Researcher: The target is a bacterial DUF1844 domain-containing protein: MTDDKKAHTEDAGGKPQTSGSPPLPTINFATFIFSLNSSALVQLGMMEDPMTGQKTKNLPMAKQTIDVISMLEEKTRGNLDGDEAAMIKNILYDLRILYVKEKG

The starting nanobody, numbered sequentially, is: EVQLVESGGGVVQPGGSLRLSCAASGFTLSFFAISWVRQAPGKGPEWVSLITGITGGAFYADSVKGRFTISRDNSKNTLYLQMNSLRPEDTALYYCAWDAGLFGPFRSSSQGTLVTVSS

A model of the two together, with the target as the first chain:
């Protein structure tokens, strides 16, 4: 339970601190792909894991997450608007470059 | 240490404009997809805009398309949100964030910057 530790404020996406449970964010295709991107960045060791507070590189898991995004791009082809299609393509391109850099 | 510091909020009349800044330190901003997120009192976080890292593509929520422009200045490691044609419903605390908060709270290293749109 991290709520009792005064030395560390949890990043809450704009929630400074409250005693109540925060309302849930809205979901759409863009926010879903962005969340998968954040997961991949954590698995690449480039961001802290929000559950543990630690950076841990897990390249096999990062590749799996990137492959999930790639599968979603393929399965949604023809069913995305132009902005959605461009976003997932850009996210995949960026993650693949970062993966190669972290793999060495 | 990674930090994101927002600024540029204030009180404006409907139809007005503001430019928000998010200064990044401890990492190279242009490698990461970063978003603007807002949270109105009593509401959940709402994704506003995102710029992708290396590719630099800009993407927007339908509620702000055509009115807001996300950009960044890599030499200053700073993200911007130009907000035009502001409406009372744009009133919120604005943050730059690493994720959309679907599996937990949005992550931000700072307090955000308050935008109030009122007559």

Modeller: All structures and binding outcomes here are computed, not measured.

Researcher: What does changing the binder's serine 35 to leucine do?

Modeller: Ser35, just after CDR1, rests against target Phe34. The mutant scores level with the start, which remains the running best. Leucine meets the same ring, while the pose shifts and trades contacts elsewhere.

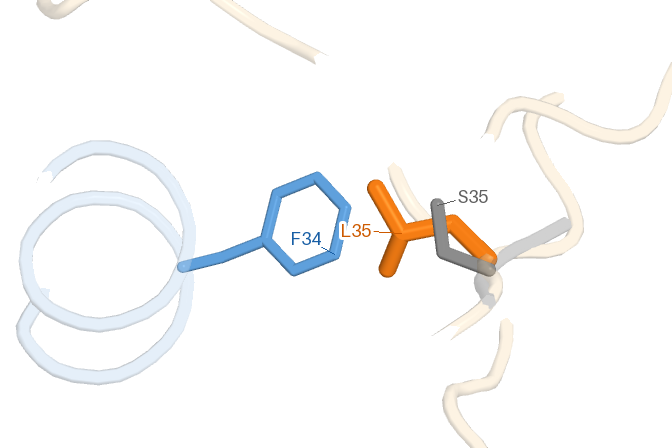
Serine 35 to leucine, with the old side chain gray, the new one orange and target Phe34 blue. Only one of the repeated predictions is pictured each time, with dashes for its possible hydrogen bonds; the text goes by what most predictions agree on, which may be fewer bonds.

Researcher: And glycine 53 to histidine, in CDR2?

Modeller: The Gly53 backbone hydrogen-bonds to target Asp94. This mutant scores far below the running best. No reliable pose emerges, so it is only an inference that the loop lacks room for histidine or needs glycine's flexibility.

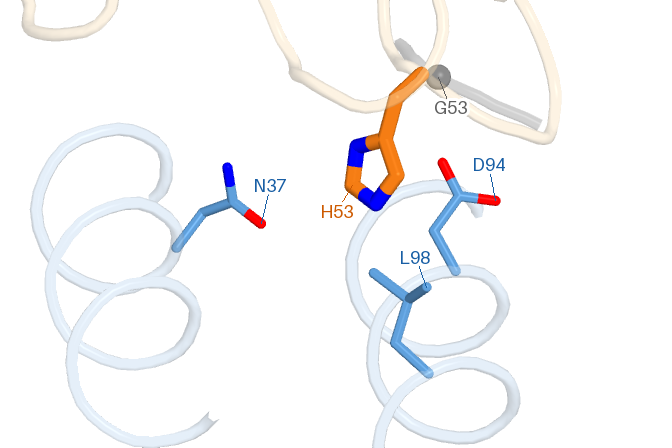
Glycine 53 to histidine, with target Asn37, Asp94 and Leu98.

Researcher: What about phenylalanine 32 to valine with tryptophan 98 to threonine?

Modeller: In CDR1, Phe32 touches target Leu41, Met46 and Met47. In CDR3, Trp98 touches that same Met47 and makes a backbone hydrogen bond to target Ser38. The pair scores above the running best and is carried forward. Of those contacts only Met46 is lost, while binder Val2 and Phe27 reach target Met47 and binder Glu1 bonds to target Glu48. Smaller side chains may let the binder's N-terminus approach, but neither replacement can be credited alone.

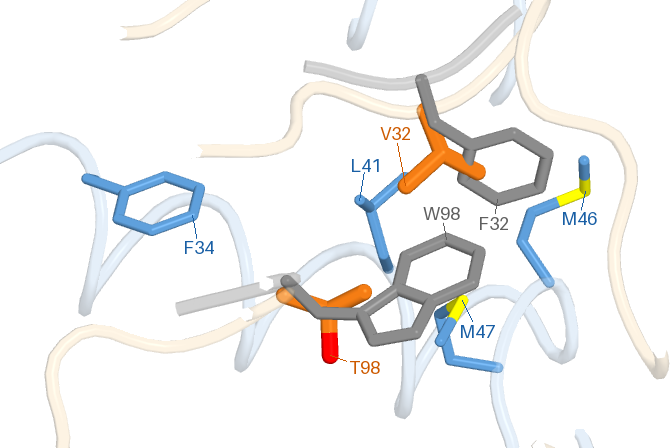
Phenylalanine 32 to valine and tryptophan 98 to threonine, with target Leu41, Met46 and Met47.

Researcher: How does isoleucine 54 to histidine fare?

Modeller: Ile54, in CDR2, lies against target Asp94, Ile97 and Leu98. Histidine scores below the running best. It keeps the backbone bond to Asp94 but loses the packing, probably because a polar ring suits this aliphatic patch poorly.

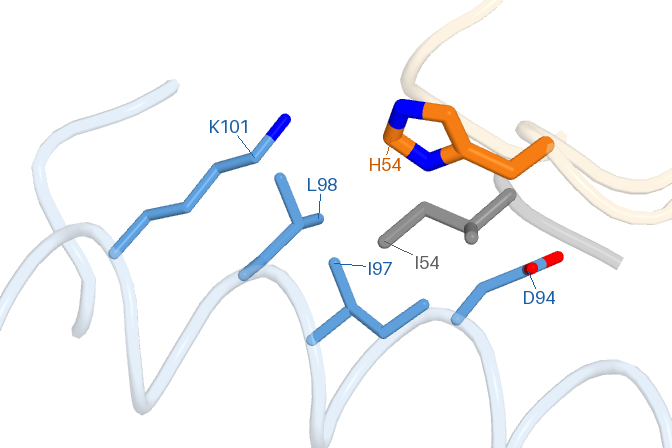
Isoleucine 54 to histidine, with target Asp94, Ile97 and Leu98.

Researcher: And alanine 33 to tryptophan?

Modeller: Ala33, at the end of CDR1, sits against target Phe34. The mutant scores far below the running best. The indole reaches further target residues, including Met87 and Ile91, and hydrogen-bonds to Asp94, but binder Val2, Thr52 and Leu102 lose contacts. Its bulk may disturb the surrounding fit.

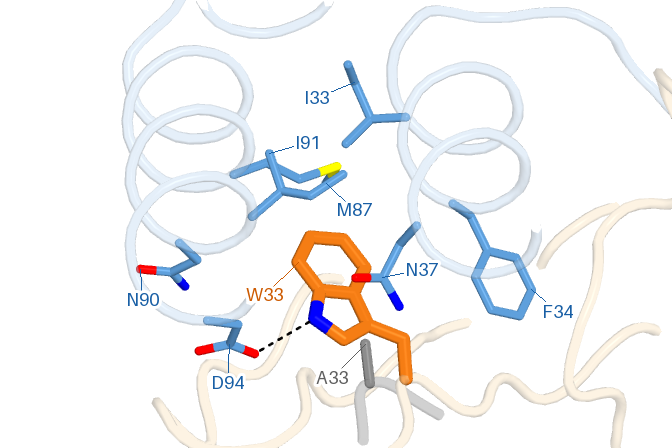
Alanine 33 to tryptophan, with target Phe34, Met87, Ile91 and Asp94.

Researcher: What about glycine 26 to glutamate with alanine 33 to isoleucine?

Modeller: Gly26, in CDR1, bonds through its backbone to target Lys55, and Ala33 meets target Phe34. Together the replacements score below the running best. Glu26 finds no stable partner, and Ile33 gains target Ile91 as binder Thr52 loses it. That suggests crowding again, though either replacement could be responsible.

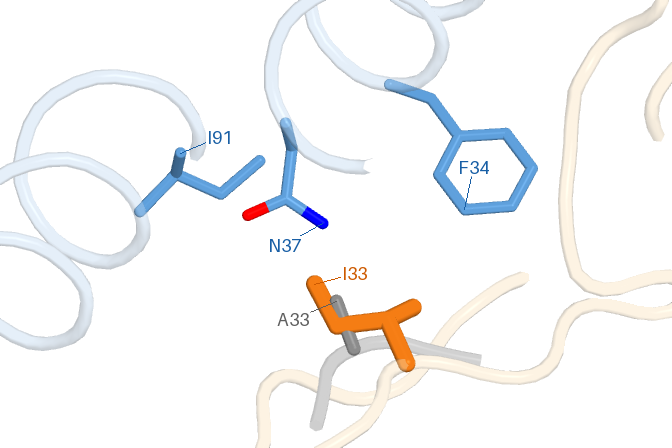
Alanine 33 to isoleucine, with target Phe34, Asn37 and Ile91.

Researcher: And glycine 101 to isoleucine with arginine 107 to glutamine, both in CDR3?

Modeller: Gly101 grazes target Pro25 and Ser35, while Arg107 leans on target Pro50. This mutant scores below the running best. Ile101 holds no lasting contact, and Gln107 only brushes target Lys15. Losing either the proline contact or glycine's flexibility could explain it.

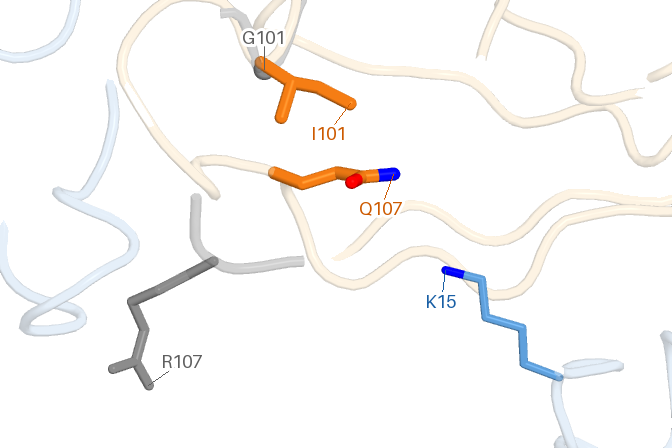
Glycine 101 to isoleucine and arginine 107 to glutamine, with target Lys15 and the old binder overlaid on the new pose.

Researcher: What does alanine 100 to leucine do?

Modeller: Ala100, in CDR3, touches target Thr31. Leucine scores above the running best and is kept. It holds Thr31 and extends to target Phe34, plausibly burying nonpolar surface that a methyl group leaves uncovered.

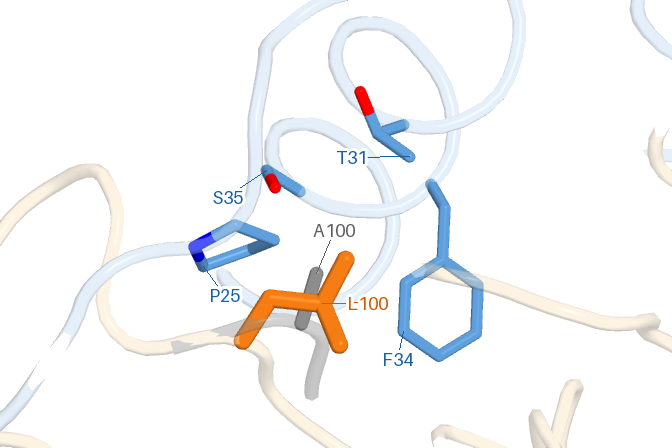
Alanine 100 to leucine, with target Thr31 and Phe34.

Researcher: And valine 32 to tyrosine?

Modeller: Val32 contacts target Leu41 and Met47. Tyrosine scores about even with the running best, so valine stays. Tyr32 adds packing against target Met46 and a hydrogen bond to its backbone, but the pose moves and binder Val2 and Gly26 lose contacts. The gains and losses may cancel.

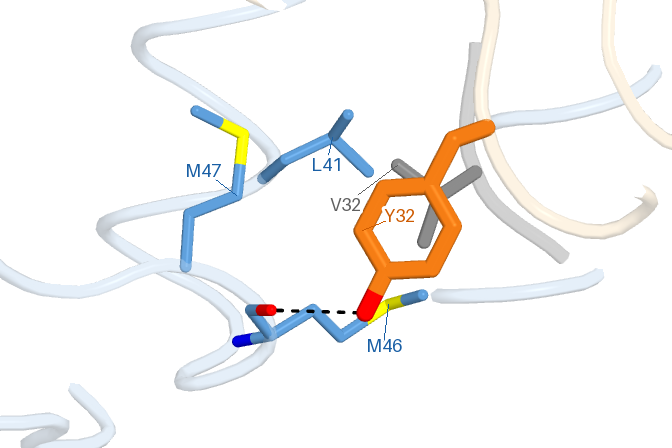
Valine 32 to tyrosine, with target Leu41, Met46 and Met47.

Researcher: What about threonine 98 to tryptophan, the starting residue?

Modeller: Thr98 touches target Met47 and has the backbone bond to target Ser38. The mutant scores above the running best and takes its place. Tryptophan keeps both contacts and adds packing against target Ser38 and Val42, so its broad ring probably covers this surface better, although binder Val32 loses target Leu41. This hints that Val32 drove the earlier paired gain, but Leu100 has since changed the setting.

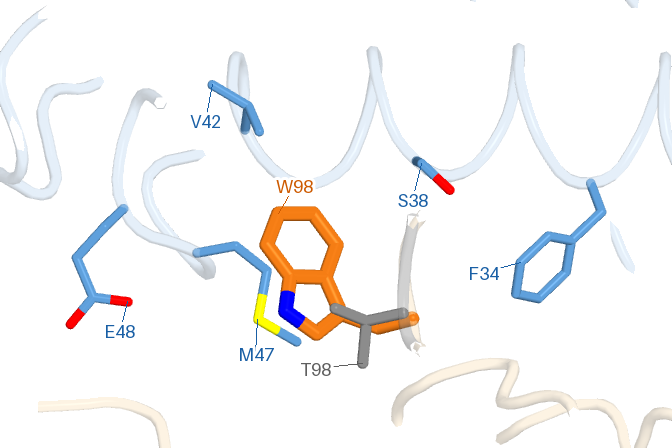
Threonine 98 to tryptophan, with target Ser38, Val42 and Met47.

Researcher: How does isoleucine 34 to tyrosine fare?

Modeller: Binder Ile34, bordering CDR1, only skims target Phe34. The replacement scores below the running best. Tyrosine's contact is just as faint, and backbone bonds from binder Val2 to target Glu48 and binder Gly26 to target Lys55 disappear. This position usually faces the nanobody core, so extra bulk may displace the loop.

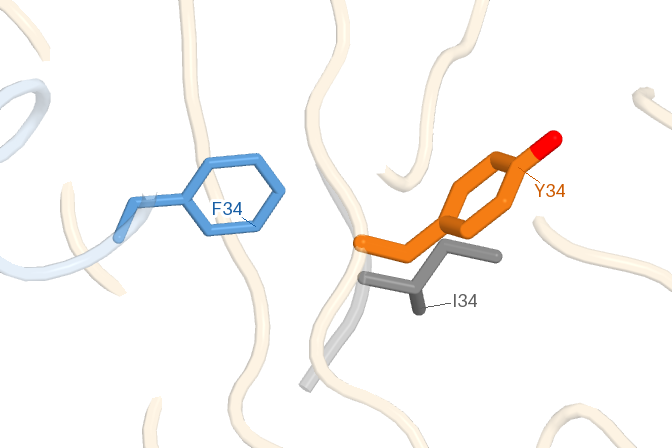
Isoleucine 34 to tyrosine, with target Phe34.

Researcher: And tryptophan 98 to isoleucine with proline 105 to methionine?

Modeller: Trp98 covers target Ser38, Val42 and Met47, and Pro105, further along CDR3, touches target Met51. The pair scores below the running best. Ile98 keeps the backbone bond but packs only against Met47, while Met105 moves to target Ser39 and Pro50. Reduced coverage at 98 fits the threonine comparison, though losing proline's rigidity may also matter.

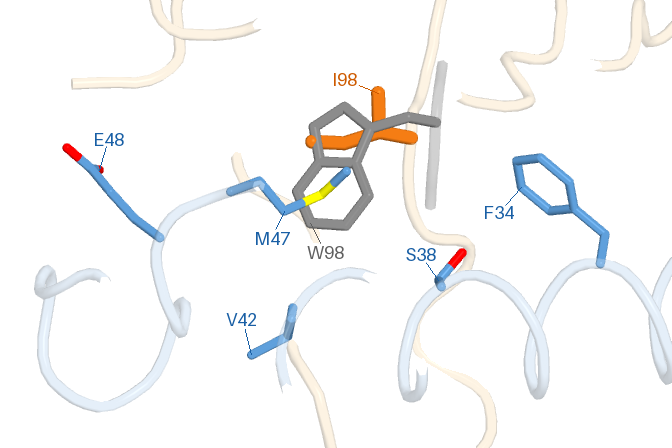
Tryptophan 98 to isoleucine, with target Ser38, Val42 and Met47.

Researcher: What about alanine 33 to tryptophan with tryptophan 98 to serine?

Modeller: Ala33 meets target Phe34, and Trp98 spans target Ser38, Val42 and Met47. This combination scores far below the running best. Trp33 makes the same broad contacts as before, while Ser98 retains only its backbone bond. Shrinking residue 98 apparently does not compensate for bulk at 33.

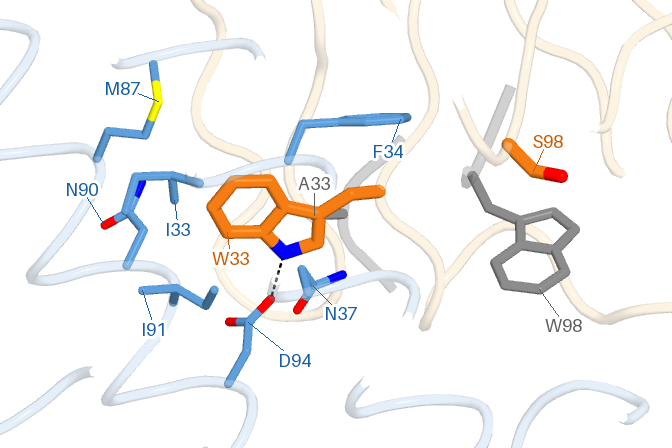
Alanine 33 to tryptophan and tryptophan 98 to serine, with target Phe34, Ile91 and Asp94.

Researcher: And threonine 52 to valine?

Modeller: Thr52, in CDR2, lies against target Asn90 and Ile91. Valine scores below the running best. It keeps both and adds target Asp94, but binder Thr55 loses its packing there. Since the shapes are similar, a hydroxyl probably suits the neighborhood of that carboxylate better than a methyl does.

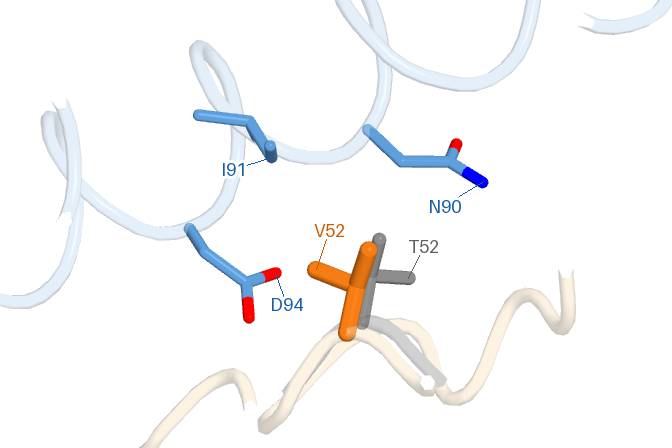
Threonine 52 to valine, with target Asn90, Ile91 and Asp94.

Researcher: What happens with isoleucine 34 to tryptophan plus threonine 52 to tyrosine?

Modeller: Binder Ile34 hardly reaches target Phe34, and Thr52 contacts target Asn90 and Ile91. The mutant scores far below the running best. Trp34 gains nothing, while Tyr52 extends to target Ala86 and Met87, bonding to the latter's backbone. The pose shifts and binder Gly53 loses its bond to target Asp94, so either large ring may be unseating CDR2.

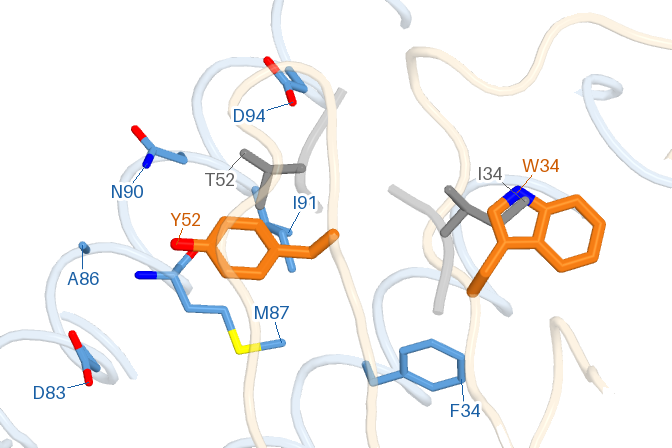
Isoleucine 34 to tryptophan and threonine 52 to tyrosine, with target Phe34, Met87 and Asp94.

Researcher: And phenylalanine 27 to serine with leucine 100 to valine?

Modeller: Phe27, in CDR1, rests on target Met47, and Leu100 bridges target Thr31 and Phe34. Together they give a mutant that scores far below the running best. Ser27 merely brushes target Lys55, Val100 keeps only Phe34, and the pose moves. Lost nonpolar packing is the likely cost, but each replacement's share is unknown.

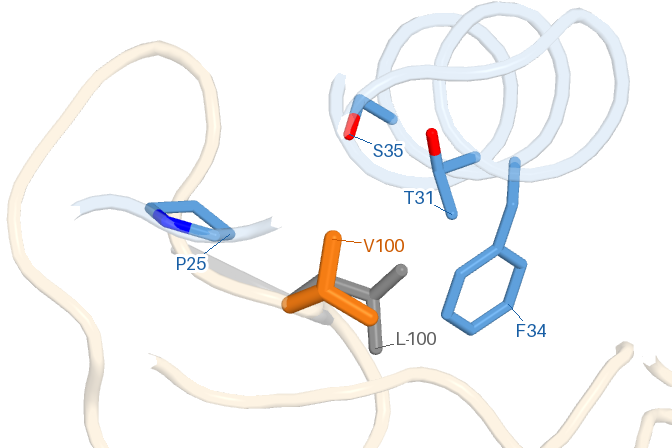
Leucine 100 to valine, with target Thr31 and Phe34.

Researcher: Which design is best overall?

Modeller: It carries phenylalanine 32 to valine and alanine 100 to leucine, with Trp98 restored, and scores far above the start: EVQLVESGGGVVQPGGSLRLSCAASGFTLSFVAISWVRQAPGKGPEWVSLITGITGGAFYADSVKGRFTISRDNSKNTLYLQMNSLRPEDTALYYCAWDLGLFGPFRSSSQGTLVTVSS

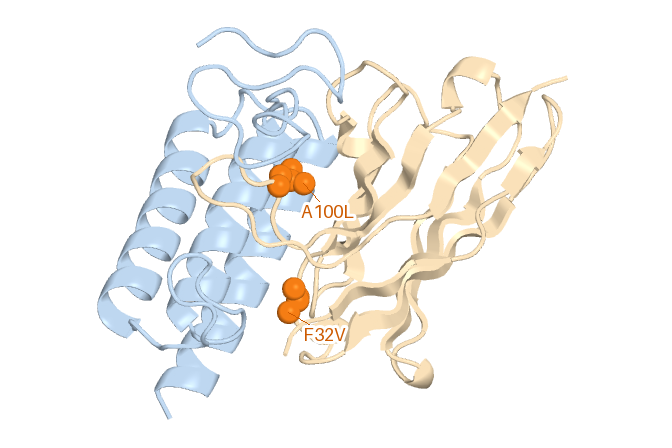
The final complex, with the target pale blue, the binder pale orange and side chains that differ from the start as orange spheres.

Researcher: What does this target want from a binder?

Modeller: The predictions favor substantial nonpolar side chains in CDR3: tryptophan at 98 over target Ser38, Val42 and Met47, and leucine at 100 over target Thr31 and Phe34. In CDR2 they favor threonine at 52, glycine at 53 and aliphatic isoleucine at 54, with the backbone of residues 53 to 55 hydrogen-bonding to target Asp94. Binder position 32 accepts valine or tyrosine. Keeping binder Gly26, Phe27, Gly101, Pro105 and Arg107 looks prudent, though that rests on paired replacements.

They disfavor bulk at binder positions 33 and 34, and histidine at 53 or 54. Extra contacts seem to help where a side chain has room, and not where it displaces its neighbors.